Fitting a helical minibinder to a bacterial MPN domain

A patch of oily side chains ringed by charges poses an awkward chemical problem. A binder has to cover the greasy part closely enough to displace water, while giving any polar group it buries a new partner. The site here, on a bacterial MPN domain-containing protein, was such a patch, spread over helices, loops and a little strand.

The target sequence: MKKSVLVISKEHIDFVGKHGEEAYPGEACGIILGHIEDKEDGIFFITKDLKRAKNLSDNPLRFYLDPKDFLQIQEEADKNGLEIIGIYHTHPDHPPIASQYDLESAIEGLFYLILSILGGKPANFKGWVLDQESKVRKFVESEVRVIK

The starting binder, 93 residues long: SKYRIAVQYASNFLEQVKGDPDKSFEVQMILLEGKELLIEVLKEYIAELEEQIANGEDPGKVEELKEDIEESKEFLVQTKAEHKELYDEIFNN

Folding the sequences together gives this model.
């Protein structure tokens, strides 16, 4: 499997962090919009925009991104020439490691960005994609490349 | 395809809500509305694939597209049946 890279601005990482602060101690979630470029040296998920989505879950170990928001955001993205390329969510007081629930909800071909909110403040983050070559359903940690 | 991602998302969402131990009216309504969304996006996905075949897109993919259409139609029928059962359970019980 080629490596996968999320290309995302510092401004957009800060957007995720601010959303996580506001949702704390709950999980924030949202949609990453942009384009996917399949190159010889990797699959690049080029972030152009982020949209917040409603989390319908009260459980701190999982999120339910509102499917009405998903569809509405997809329709708006189509009008603007953008694609859904990923999903972000935050982990209040937990590391940015994909959980079993995250894995079970994951969609093949999307990039997953997880950002920790420790004590109500943004902390570290990690990227994840589904392994398309393994018989075992698992996430592969993937590069998050922060640009200016 | 844009509707393939929407179908996959709606399907995954429903499996997660279905597994939620909270069986309150609120969660059951979330499940019902999720099934309504899946029905909507499955119809759109099927129409999208049928149009690709009708437009003469890549003949080498026609068998794959037909399989996807058949699977999606079966999924649509199943989801409609499950929606009716859930609706009756919530409102006609």

All structures and binding effects described here were computed, and none was measured. The binder began with its first helix lying across the target's Tyr64, Pro67, Phe70 and Ile107, and its second against the target's Leu56, Lys68 and Leu71. At each step, a script edited the incumbent, the best design so far, and the result was compared with it.

Step 1 paired F13Y with I30R. The binder's Phe13 had rested on the target's Leu56, Tyr64 and Pro67, and its Ile30 on Leu56. Predicted affinity held about level, and the incumbent stayed. Tyr13 kept the target's Tyr64 and Pro67, while Arg30 hydrogen-bonded to the backbone of Leu56. The binder's Asp20 lost its hydrogen bond to the target's Tyr64, so gains and losses may have cancelled.

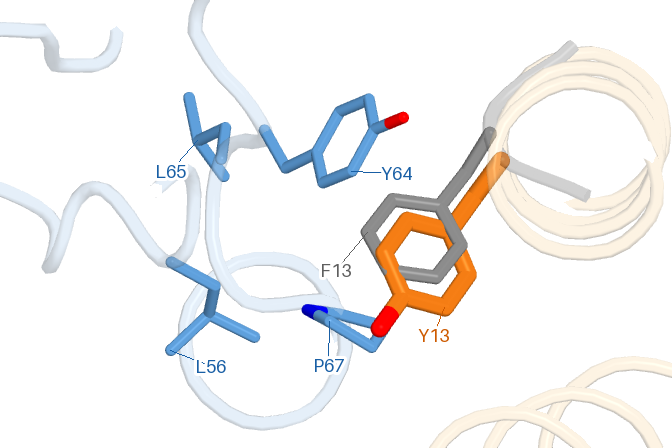
F13Y beside the target's Leu56, Tyr64 and Pro67, with the old side chain gray, the new one orange and target residues blue. Throughout, dashed lines are the polar contacts of just the one model drawn; only those that persist from model to model count as bonds in the text.

Step 2 tried Y9K and D20K. The binder's Tyr9 had touched the target's Leu65, Pro67, Phe70 and Ile107 and hydrogen-bonded to the Leu65 backbone, while its Asp20 bonded to the target's Tyr64. Computed binding went down sharply, and no reliable binding geometry emerged. Putting a charge among oily residues was probably costly, though reversing the charge at position 20 could also have hurt.

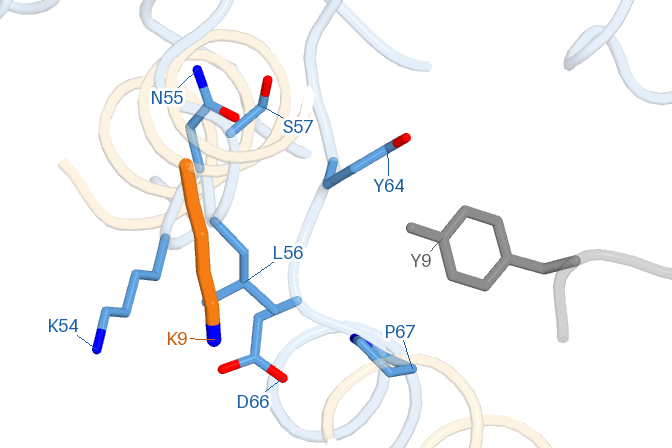
Y9K laid onto the earlier design's pose, near the target's Leu56, Tyr64 and Pro67.

Step 3 combined F13Y, at the binder's contact with the target's Leu56, Tyr64 and Pro67, with E40M, where glutamate had only grazed the target's Leu71. Predicted affinity fell. Both new side chains touched what the old ones had, but the binder's Ile30 left the target's Leu56 and its Glu33 lost a salt bridge to the target's Lys68. The second helix may have shifted, through either edit.

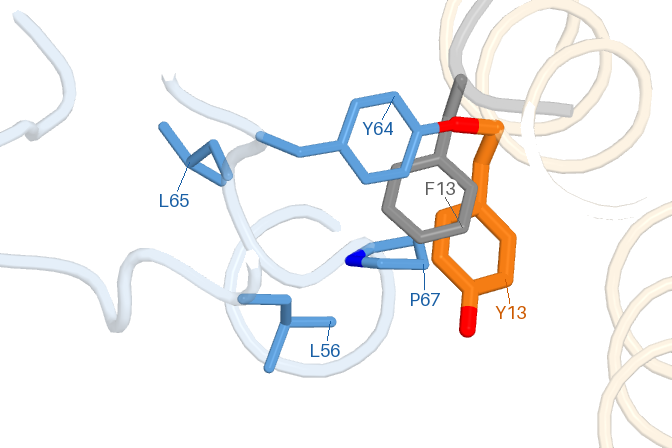
F13Y with the target's Leu56, Tyr64, Leu65 and Pro67.

Step 4 made F13M alone, removing the ring that lay on the target's Leu56, Tyr64 and Pro67. Computed binding went down. Met13 reached only the latter two, and the binder's Gln16 lost its hold on the target's Tyr64 and Ser105. A flexible chain probably fitted this surface less well than a flat ring.

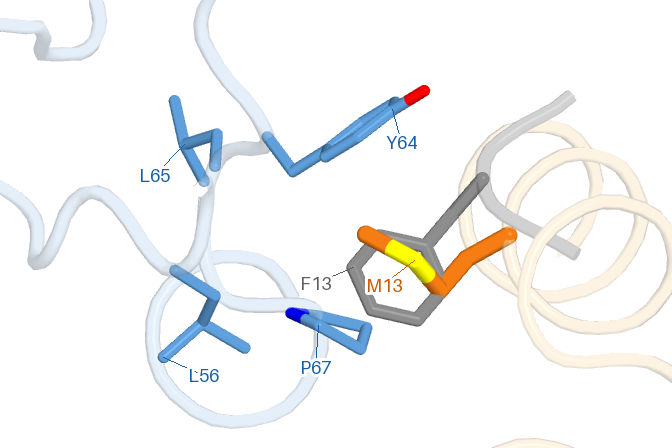
F13M against the target's Leu56, Tyr64 and Pro67.

In step 5, F13I and I30Q replaced the two binder residues that shared the target's Leu56, including the ring on Tyr64 and Pro67. Predicted affinity fell steeply, leaving no trustworthy model of the complex. Branched isoleucine may have been a poor substitute for the ring, and glutamine made the neighbouring contact more polar.

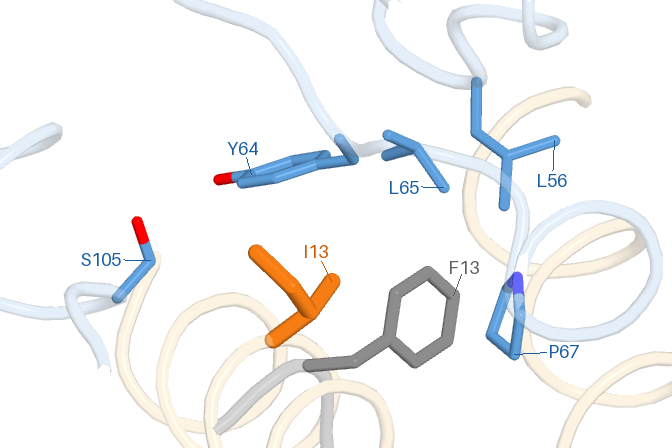
F13I near the target's Leu56, Tyr64, Pro67 and Ser105.

Step 6 brought R4K and Y9R. The binder's Arg4 had just brushed the target's Glu108, whereas its Tyr9 sat among the target's Leu65, Pro67, Phe70 and Ile107. Computed binding went down heavily, and the binder could not be placed with confidence. Since R4K was a mild change at the margin, the charge at position 9 was the likelier cause.

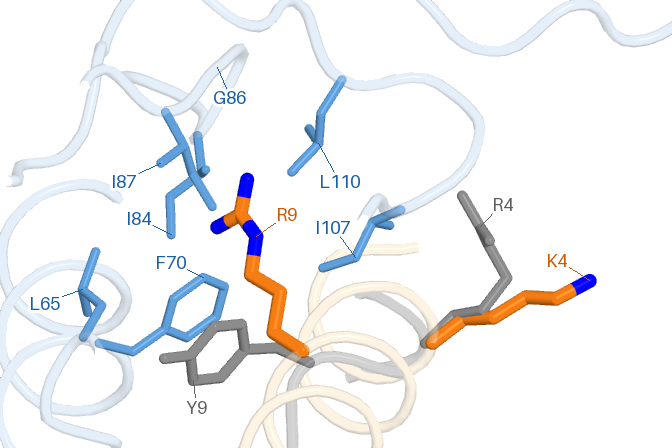
Y9R and R4K laid onto the earlier design's pose, with the target's Leu65, Phe70, Ile87 and Ile107.

Step 7 was the single edit A6Y. The binder's alanine had made only faint contact with the target's Phe70 and Gln74. Predicted affinity rose greatly, and this design became the incumbent. Tyr6 lay against the target's Pro67, Phe70 and Leu71, apparently covering oily surface that a methyl group could not reach. The gain came despite losing the salt bridge from the binder's Glu33 to the target's Lys68.

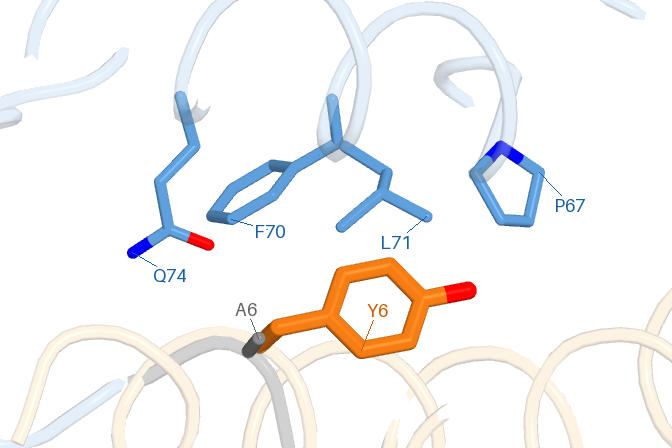
A6Y beside the target's Pro67, Phe70, Leu71 and Gln74.

Step 8 applied F13M to the new incumbent, where the binder's Phe13 touched the target's Tyr64 and Pro67. Computed binding went down a long way. Met13 kept both partners, but the binder's Tyr6 slipped off the target's Pro67 and its Asp20 lost a salt bridge to the target's Arg62. The ring may have helped seat the whole helix.

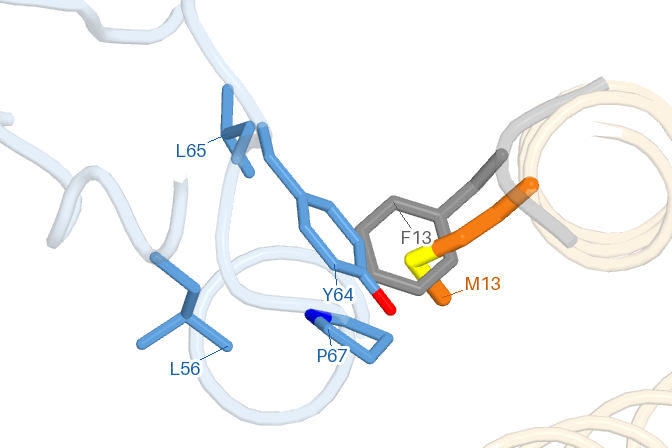
F13M with the target's Leu56, Tyr64, Leu65 and Pro67.

Step 9 introduced N12R and Q16M. The binder's Asn12 had hydrogen-bonded to the backbone of the target's Ser105 and Ala106. Its Gln16 had touched the target's Tyr101 and bonded through its own backbone to Tyr64. Computed binding went up, and both edits were carried forward. Arg12 bonded to the target's Glu104 backbone and lay along Ser105 and Ile107, while Met16 covered Tyr101, Glu104 and Ser105. The broader coverage plausibly outweighed having Arg12 near the target's like-charged Arg137, though neither edit was tested alone.

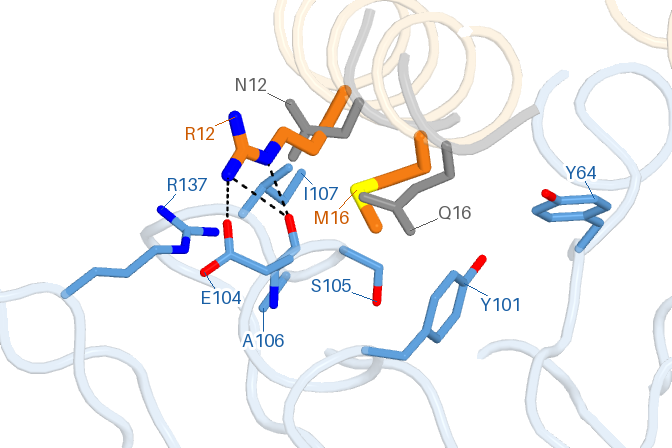
N12R and Q16M among the target's Tyr101, Glu104, Ser105, Ile107 and Arg137.

Step 10 tried I30F and V41M on the second helix, where the old residues touched the target's Leu56 and Leu71, respectively. Predicted affinity fell markedly. Phe30 met the target's Pro67 and Lys68 instead, Met41 found no stable partner, and the binder's Leu37 came off Pro67. The larger side chains may have pushed the helix out of place.

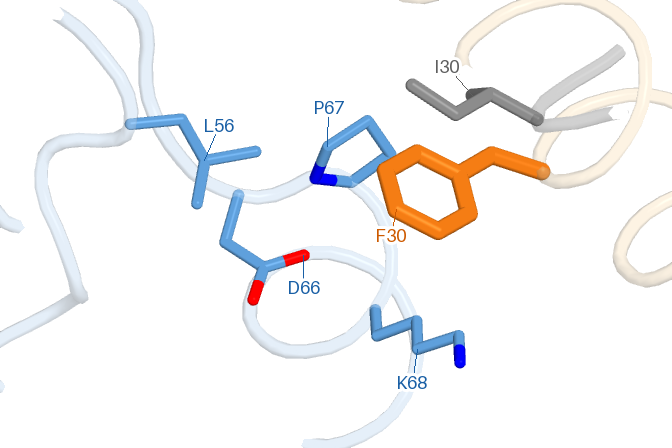
I30F, with the old binder laid onto the new pose, near the target's Leu56, Pro67 and Lys68.

Step 11 paired E26I with V41L. The binder's Glu26 had sat near the target's similarly negative Asp58, and its Val41 on the target's Leu71. Predicted affinity rose, making this the incumbent. Ile26 made no lasting contact, and Leu41 reached the target's Gln74. The binder's Tyr3 also gained a hydrogen bond to Gln74, and its Lys2 a salt bridge to the target's Asp78. Relieved repulsion, a better fit near Gln74, or both could explain the gain.

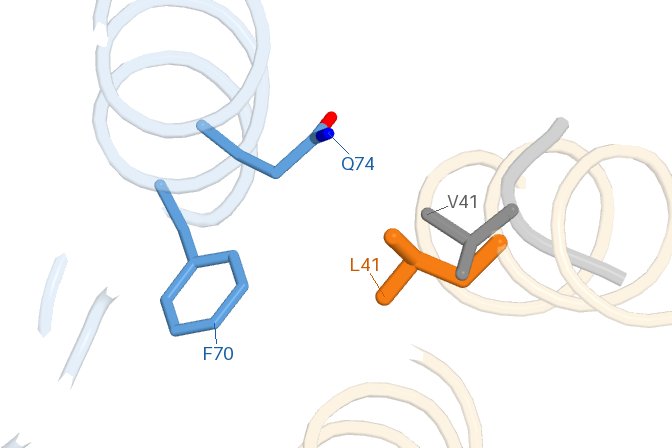
V41L, with the old binder laid onto the new pose, beside the target's Phe70 and Gln74.

Step 12 made I5Q and M16S. The binder's Ile5 had rested on the target's Gly109 and Leu110, and its Met16 on Tyr101, Glu104 and Ser105. Computed binding went down substantially. Gln5 only skimmed the target's Ile84 and Leu110, and Ser16 kept just Ser105. The binder's Tyr6 also lost a hydrogen bond to the target's Ile84 backbone. Both edits gave up nonpolar surface, which probably loosened the first helix.

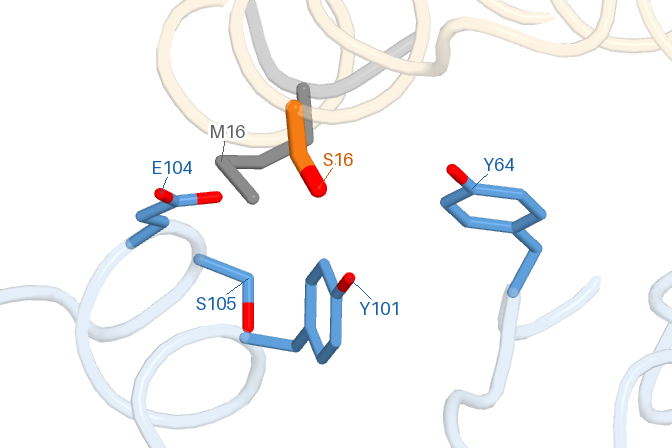
M16S near the target's Tyr64, Tyr101, Glu104 and Ser105.

Step 13 combined I5P, at the contact with the target's Gly109 and Leu110, with D20N, where the binder's aspartate had a salt bridge to the target's Arg62 and a hydrogen bond to Tyr64. Predicted affinity fell sharply, with no dependable docking arrangement. Proline tends to disrupt helices and asparagine cannot form a salt bridge, so either could have been responsible.

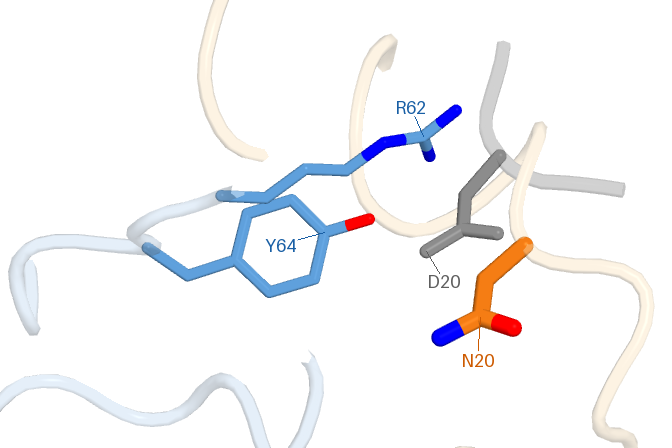
D20N beside the target's Arg62 and Tyr64.

Step 14 tested F13H with D20N, changing the binder's ring on the target's Tyr64 and Pro67 and its charged link to Arg62. Computed binding went down steeply, and the binder's placement became uncertain. Histidine is smaller and more polar than phenylalanine, so the pair probably weakened the grip on both sides of the target's Tyr64.

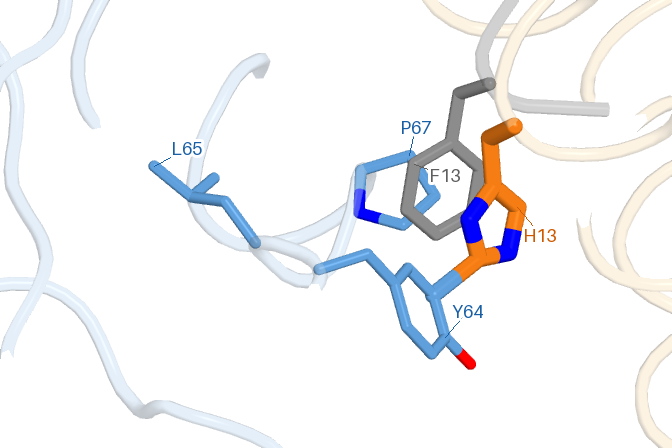
F13H with the target's Tyr64, Leu65 and Pro67.

Step 15 made Q8L and Y9K. The binder's Gln8 had lightly touched the target's Ile107 and Glu108, and its Tyr9 now lay on the target's Phe70 and Ile87. Predicted affinity fell far below the incumbent's, and no convincing complex formed. Every variant with a positive charge at position 9 had ended this way, which pointed to the lysine, although that change was never isolated.

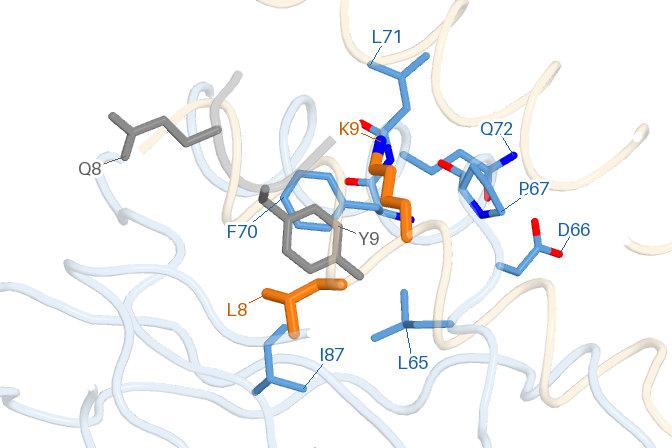
Y9K and Q8L laid onto the earlier design's pose, near the target's Pro67, Phe70 and Ile87.

The best design was the one from step 11, carrying A6Y, N12R, Q16M, E26I and V41L. Its interface was modelled with confidence, and its predicted affinity stood far above that of the start.

Its sequence: SKYRIYVQYASRFLEMVKGDPDKSFIVQMILLEGKELLIELLKEYIAELEEQIANGEDPGKVEELKEDIEESKEFLVQTKAEHKELYDEIFNN

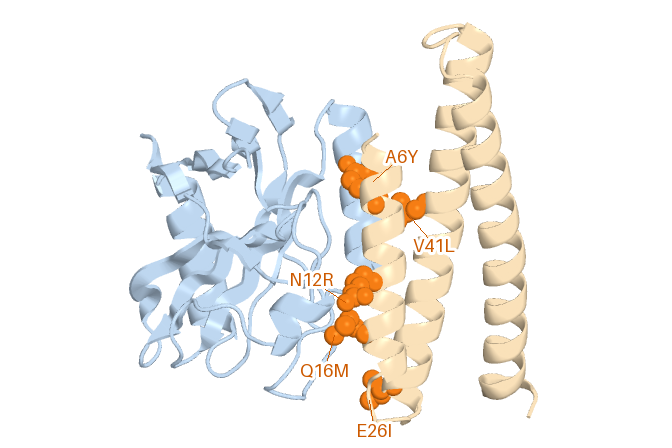
The final complex, with the target pale blue, the binder pale orange and side chains that differ from the start as orange spheres.

For this target, the predictions favored a row of aromatic rings on the binder's first helix: tyrosines at positions 6 and 9 around the target's Phe70, Ile84 and Ile87, and phenylalanine at 13 on Tyr64 and Pro67. Around that core, they favored isoleucine at binder position 5, long side chains at 12 and 16 over the target's Glu104 and Ser105, and aspartate at 20 facing its Arg62. On the second helix, they leaned toward moderate aliphatic residues at 30 and 41 and no acid at 26. They argued against methionine at 13 and, on the less certain evidence of paired edits, against a positive charge at 9, isoleucine or histidine at 13, glutamine or proline at 5, serine at 16 and loss of the acid at 20.